# Minibinder substitutions against a DUF4926 domain-containing protein

The target was a DUF4926 domain-containing protein from Cyanobacteriota.

Target sequence: MIEPQLFDVIELLVDLPEFNLSLGARGAIVDCYSDGNYEIEFSDRDGETIALCTLSSNQFVVVWQAQTKRWLLVSEQLATVVDRLSEEEQKQVLNFALSLCQK

Starting minibinder: MSKNLRGFIARMEAIFAGANPEAREGVKALLRDPSNAEAERIIKANMPEEDGDMTVSFIKGLSEDERAEMLRAVEEVEAQ

The predicted pose of the binder on its target:
């Protein structure tokens, strides 16, 4: 549904310990490969590149679209991730969400 | 300082779009004059610590031409 594009900002959905990167780290897409993988640049607080990683789309979620210059809603990000899950896993997510509605 | 400028611009645009009005004015002021200590203080006071540090470091690392281009882009987005 949301397809990653050049210069989108992403958040990791996995740890990458070989690069000292944790789930939730933000990077930018700097190349899109013909095999459906992406090159992601991660930087430190000073703007120095700390990693250039080749990742598949199931390892991250887009949070900012460069083409439309907008932050994606959390609901849009969630839909992308949920689309990757099995039906049983989707039911588990729904049940968790329903439990939060009772707060 | 070695950077992929387009990747960094994308990240900075995202931070700016989420910034409150005071932080946005600080960013524009620092783009106009990267030695503006008041602009630095405003940015750091009005953003999460990491975003503020990154924003200030990024702007100071740009060339004068890059800052002018980025300032024009920021003002263009706000005019819409």
């Amino acid at each position: 549904m949301i397809e990653p594009q050049l210069f989108d900002v992403i958040e990791l959905l996995v740890d990458l310990p070989e690069f000292n990167l944790s789930l939730g780290a933000r990077g930018a897409i700097v190349d899109c490969y013909s095999d459906g993988n992406y090159e992601i640049e991660f930087s430190d607080r000073d703007g120095e590149t700390i990693a250039l990683c080749t990742l598949s789309s199931n390892q991250f979620v887009v949070v900012w679209q460069a083409q439309t210059k907008r932050w994606l809603l959390v609901s849009e990000q969630l839909a992308t991730v949920v689309d990757r899950l099995s039906e049983e896993e989707q039911k588990q997510v729904l049940n968790f969400a329903l439990s939060l509605c009772q707060k | 300082m070695s950077k992929n400028l387009r990747g960094f611009i994308a990240r900075m645009e995202a931070i700016f779009a989420g910034a409150n009005p005071e932080a946005r004015e600080g960013v524009k002021a620092l783009l106009r004059d990267p030695s503006n200590a008041e602009a630095e203080r405003i940015i750091k006071a009005n953003m999460p610590e990491e975003d503020g540090d990154m924003t200030v470091s990024f702007i100071k690392g740009l060339s004068e031409d890059e800052r002018a281009e980025m300032l024009r882009a920021v003002e263009e987005v706000e005019a819409q």

All structures and changes in binding were predicted by a computational model, and none was measured.

Variant 1. A17->S replaced a helix 1 alanine that rested against target W64. Introducing it into the binder was predicted to keep affinity about level. The serine made a hydrogen bond to W64, apparently an even trade for the nonpolar contact. The starting sequence remained the working design.

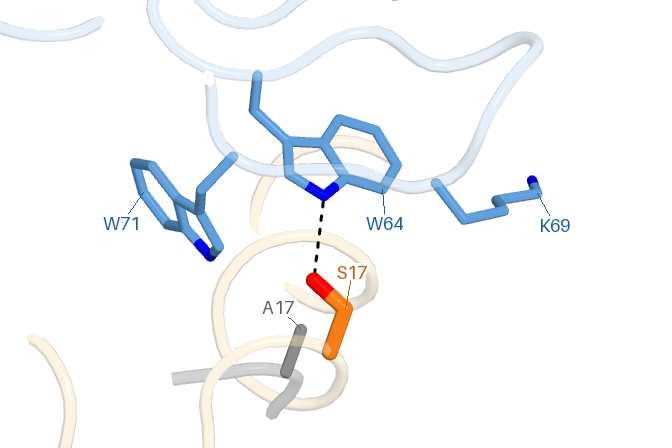
A17->S near target W64, K69 and W71, with the old side chain gray, the new one orange and target residues blue. Dashes in these pictures mark polar contacts in a single prediction; only those that persist from model to model count as bonds in the text.

Variant 2. A14->I changed a helix 1 alanine that lay against target W64 and W71, its backbone hydrogen-bonded to W71. As a result, predicted affinity decreased sharply. The model could not place the binder reliably, suggesting too little room for a branched side chain beside the tryptophans.

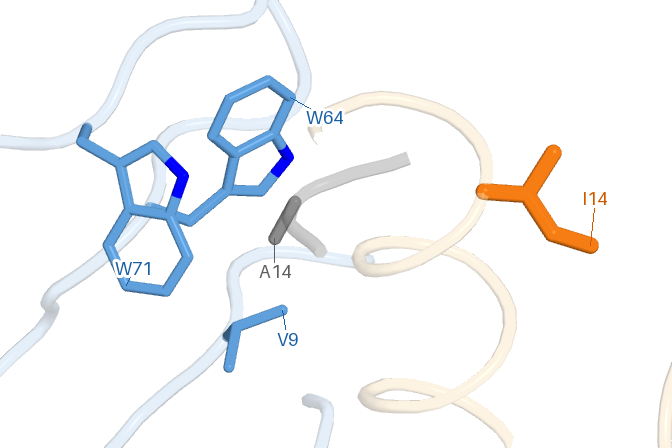
A14->I overlaid on the earlier pose, with target V9, W64 and W71.

Variant 3. I15->W enlarged a helix 1 residue that only grazed target W71. The variant's modelled engagement with the target faded. No dependable pose emerged, and the marginal original contact did not explain the loss.

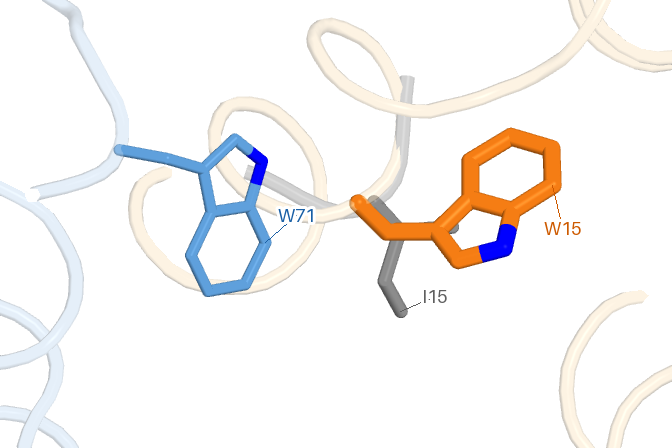
I15->W beside target W71.

Variant 4. A10->P replaced a helix 1 alanine in contact with target F7. It was predicted to leave the binder holding the target more tightly. Proline reached both F7 and A28 of the target, so its compact ring may have fitted well enough to offset its usual cost in a helix. Binder F58 and Q80 gained contacts with target G47 and K69, respectively, while binder N4 lost its hold on target V30 and E41, and binder R11 its hydrogen bond to target R26. This became the working design.

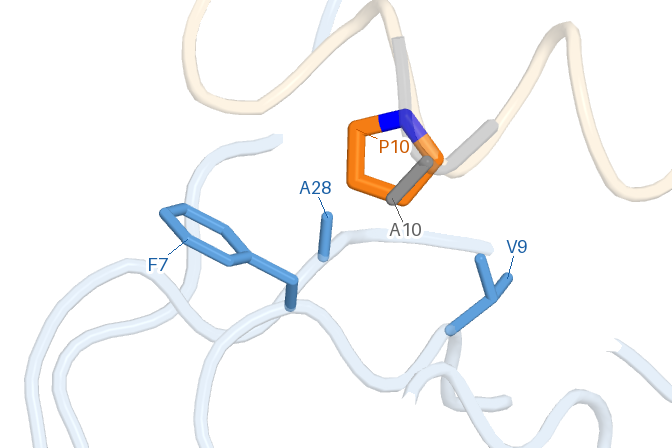
A10->P with target F7, V9 and A28.

Variant 5. R11->E + A17->I altered two helix 1 residues: the arginine brushed target V9 and R26, and the alanine met target W64. The model said the pair greatly weakened the interface. It gave no reliable structure, and the cause could have been the reversed charge, crowding at W64, or both.

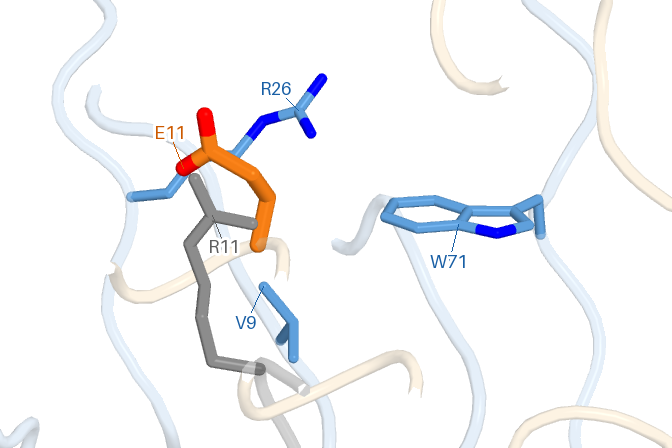
R11->E with target V9, R26 and W71.

Variant 6. P10->M removed the proline seated against target F7 and A28. Our calculations indicated that it strongly disfavored complex formation. The binder's placement became uncertain, perhaps because a long, flexible chain could not fit where alanine and proline had.

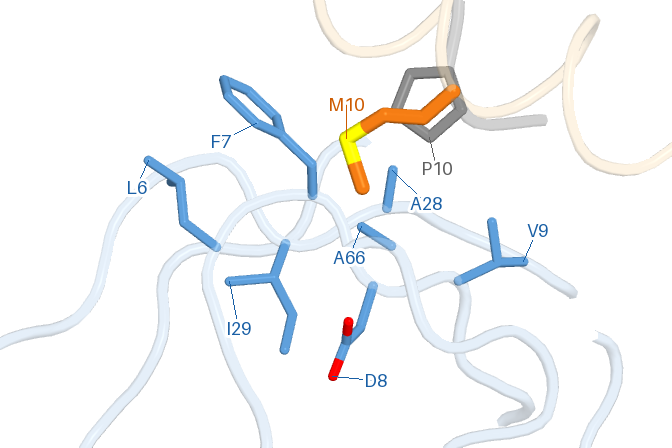
P10->M overlaid on the earlier pose, with target residues including F7, V9 and A28.

Variant 7. F8->K replaced a helix 1 phenylalanine lying against target S43 and G47. Introducing it raised predicted affinity substantially. The lysine kept contact with target G47, hydrogen-bonded to its backbone and to target T49, and formed a salt bridge with target E41. This polar, acidic patch probably suited an amine better than an aromatic ring. K8 joined P10 in the working design.

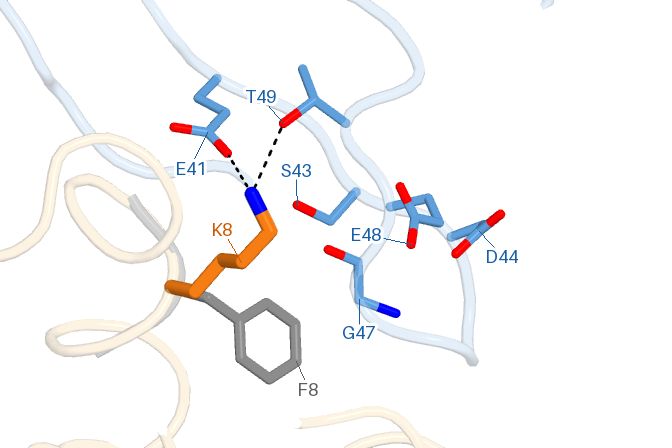
F8->K with target residues including E41, S43, G47 and T49.

Variant 8. R6->L + P10->Y changed a helix 1 arginine that touched target F7 and V30 and hydrogen-bonded to the V30 backbone, along with the proline on target F7 and A28. As a result, computed affinity fell steeply. No trustworthy pose remained. Leucine's side chain could not supply that hydrogen bond and tyrosine may have been too large, but their effects were not separated.

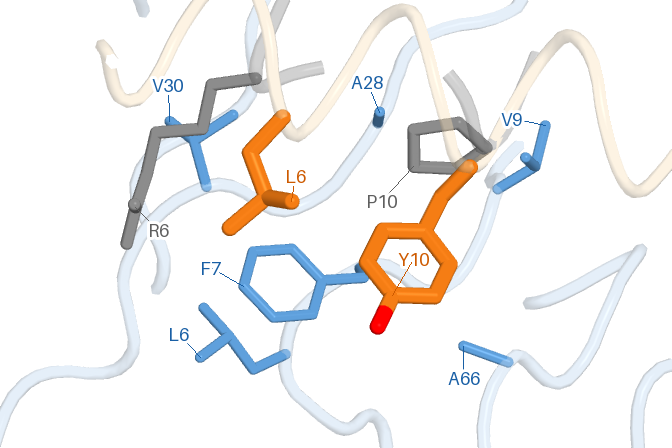
R6->L + P10->Y with target residues including F7, A28 and V30.

Variant 9. K8->N + F58->N replaced the lysine bonded to target E41, G47 and T49, and a helix 4 phenylalanine that met target G47 and shared a backbone hydrogen bond with target R45. The variant's predicted engagement declined. Binder N8 held no steady contact and N58 only skimmed the target loop, although binder S57 gained a hydrogen bond to target D46. Losing the lysine's reach and charge was a plausible cause.

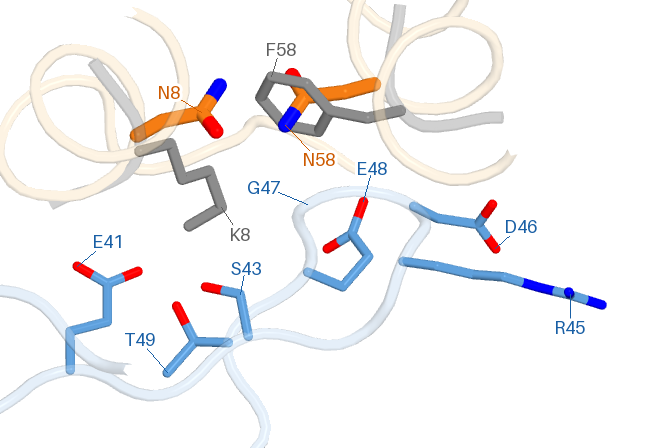
K8->N + F58->N with target residues including E41, R45, G47 and T49.

Variant 10. E13->L replaced a helix 1 glutamate that leaned on target W64 and formed a salt bridge with target K69. It was expected to leave the binder attached about as tightly. Leucine retained W64, and new bonds from binder E49, D53 and M54 to target R45 may have offset the lost bridge. The working design kept E13.

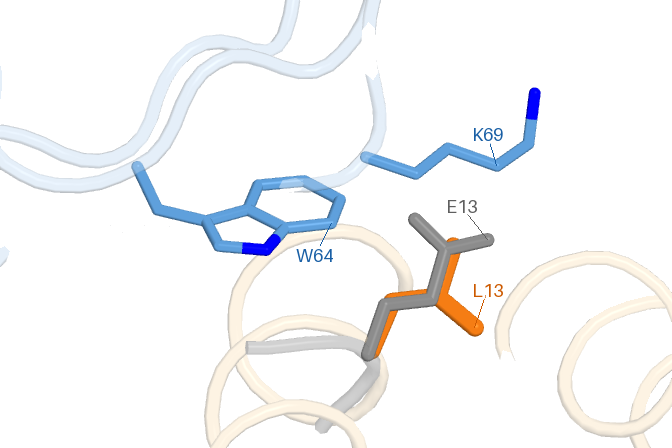
E13->L with target W64 and K69.

Variant 11. G7->I + P10->Y changed a helix 1 glycine whose backbone hydrogen-bonded to target E41, and the proline against target F7 and A28. According to the model, the interface weakened severely. The complex had no well-defined arrangement, and added bulk at either site could have held helix 1 off the target's strands.

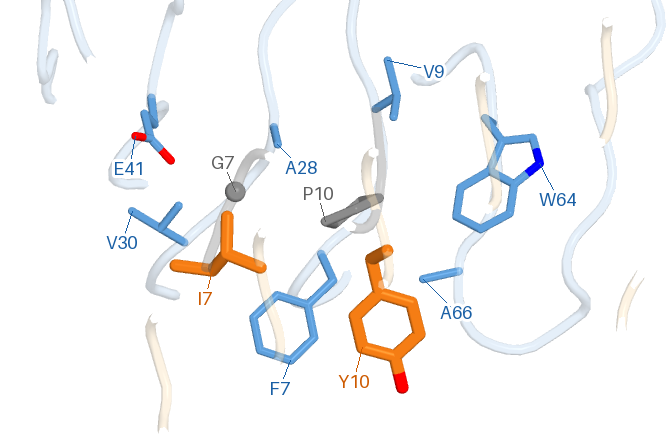
G7->I + P10->Y with target residues including F7, A28, V30 and E41.

Variant 12. K8->S + E13->D shortened the lysine reaching target E41, G47 and T49 and the glutamate reaching target W64 and K69. Calculations indicated that the pair made complex formation much less favorable. No reliable pose was found. The shorter side chains may have cost both salt bridges, though neither substitution was tested alone.

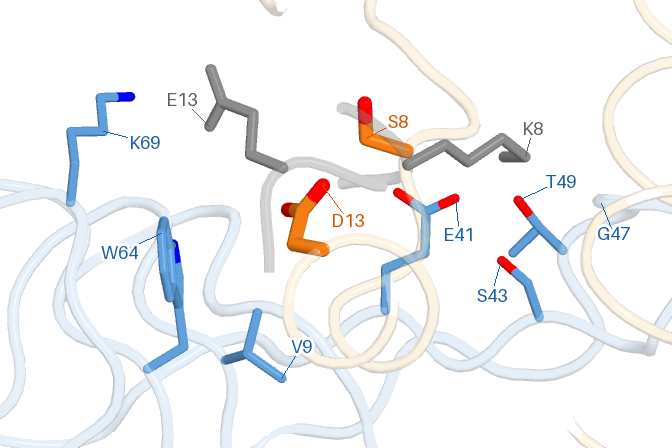
K8->S + E13->D overlaid on the earlier pose, with target residues including E41, T49, W64 and K69.

Variant 13. F58->N alone replaced the phenylalanine contacting target R45 and G47. Introducing it left predicted affinity roughly unchanged. Asparagine hydrogen-bonded to the target G47 backbone, and binder R11 to target S43, perhaps compensating as binder G7 and K8 lost their bonds to target E41, and K8 its bond to target T49. This pointed to K8->N as the likely liability in variant 9. The substitution was not carried forward.

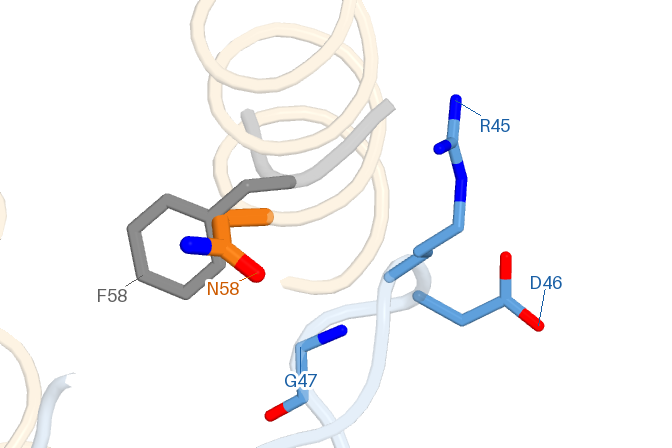
F58->N with target R45, D46 and G47.

Variant 14. E13->M exchanged the glutamate touching target W64 and K69. As a result, modelled affinity dropped markedly. The binder could not be positioned with confidence. Loss of the salt bridge was not a sufficient explanation, since leucine had been tolerated, and the contacts left the difference unresolved.

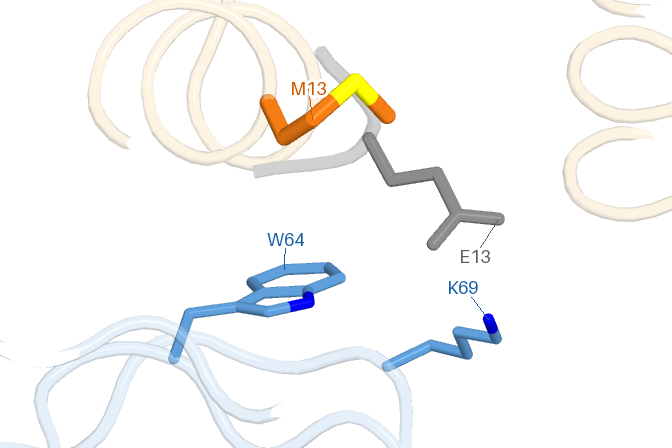
E13->M overlaid on the earlier pose, with target W64 and K69.

Variant 15. G7->R added a side chain where the binder's backbone bonded to target E41. The variant's computed engagement faded badly. Arginine touched target V30 and formed a salt bridge with E41, but binder R6 lost V30 and binder R11 lost target G27. Despite further new bonds to target S43 and R45, the bulk probably disturbed the seating of helix 1.

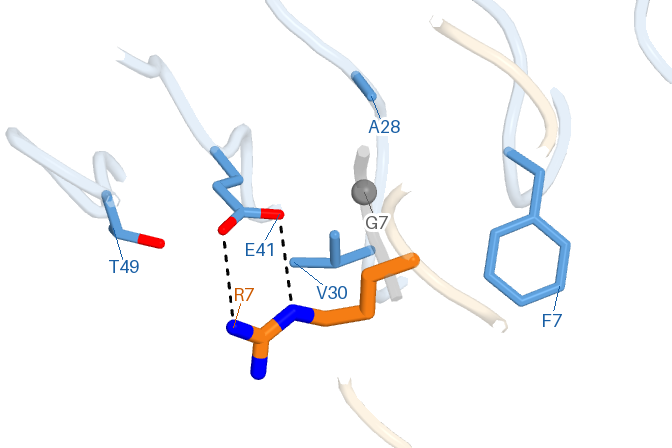
G7->R with target residues including A28, V30 and E41.

Variant 16. R6->P replaced the arginine spanning target F7 and V30. It was predicted to leave the binder holding less tightly. Proline kept F7 but lost both the packing and the hydrogen bond at V30, which likely depended on arginine's long, polar side chain.

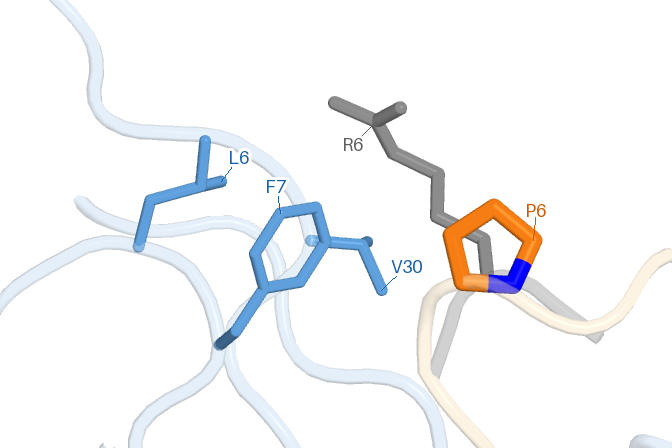
R6->P with target L6, F7 and V30.

Variant 17. S57->G + F58->I changed neighbors on helix 4: the serine lightly touched target R45 and D46, and the phenylalanine contacted target R45 and G47. The model said the pair greatly strengthened the interface. Glycine only grazed D46, and isoleucine sat against G47. Binder E49 and D53 now packed against R45, with E49 adding a salt bridge, while binder G7, R11 and M54 each lost a contact. Smaller residues may have let helix 4 settle better against the target loop, but neither substitution could be credited alone. Both entered the working design.

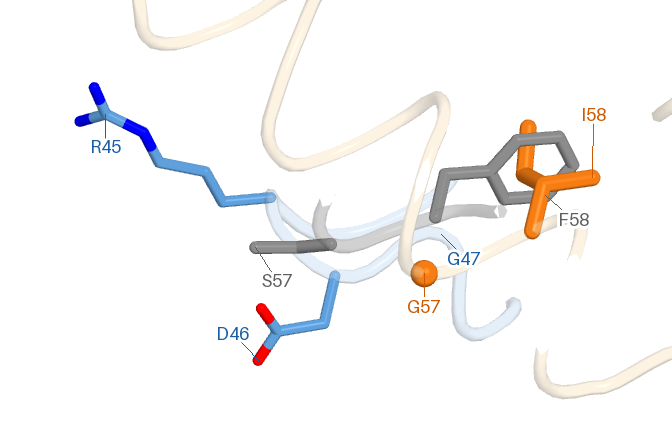
S57->G + F58->I with target R45, D46 and G47.

Variant 18. G7->K + E49->D replaced the glycine, now just brushing target A28, V30 and E41, and the helix 4 glutamate paired with target R45. Our calculations indicated that the pair heavily disfavored complex formation. Lysine contacted V30 while binder R6 lost it, echoing variant 15, and the shorter aspartate scarcely reached R45. Either change could have contributed.

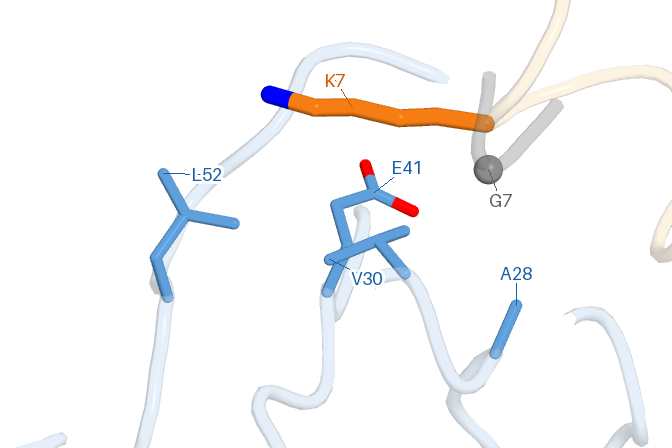
G7->K with target A28, V30, E41 and L52.

The best design overall was variant 17, which carried F8->K + A10->P + S57->G + F58->I and was predicted to bind far better than the start, with a confidently modelled interface.

Final sequence: MSKNLRGKIPRMEAIFAGANPEAREGVKALLRDPSNAEAERIIKANMPEEDGDMTVGIIKGLSEDERAEMLRAVEEVEAQ

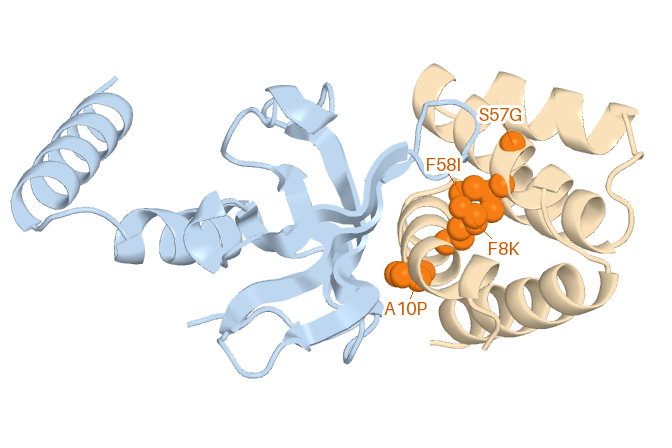
The final complex, with the target pale blue, the binder pale orange and side chains differing from the start as orange spheres.

The predictions favored a binder whose helix 1 lay close to the target's strands, with compact residues at the tight spots: G7 near target V30, P10 on target F7 and A28, and A14 against target W64 and W71. Around these they favored long, positive side chains, with R6 reaching target V30, K8 meeting target E41, G47 and T49, and, less directly tested, R11 along target R26. On helix 4, acidic E49 and D53 paired with target R45, and G57 with I58 was preferred beside target D46 and G47.

Binder position 17 accepted alanine or serine, and position 13 accepted glutamate or leucine but not methionine. The predictions argued against added bulk at binder positions 7, 10 and 14, tryptophan at 15, and giving up the reach and charge of R6 or K8.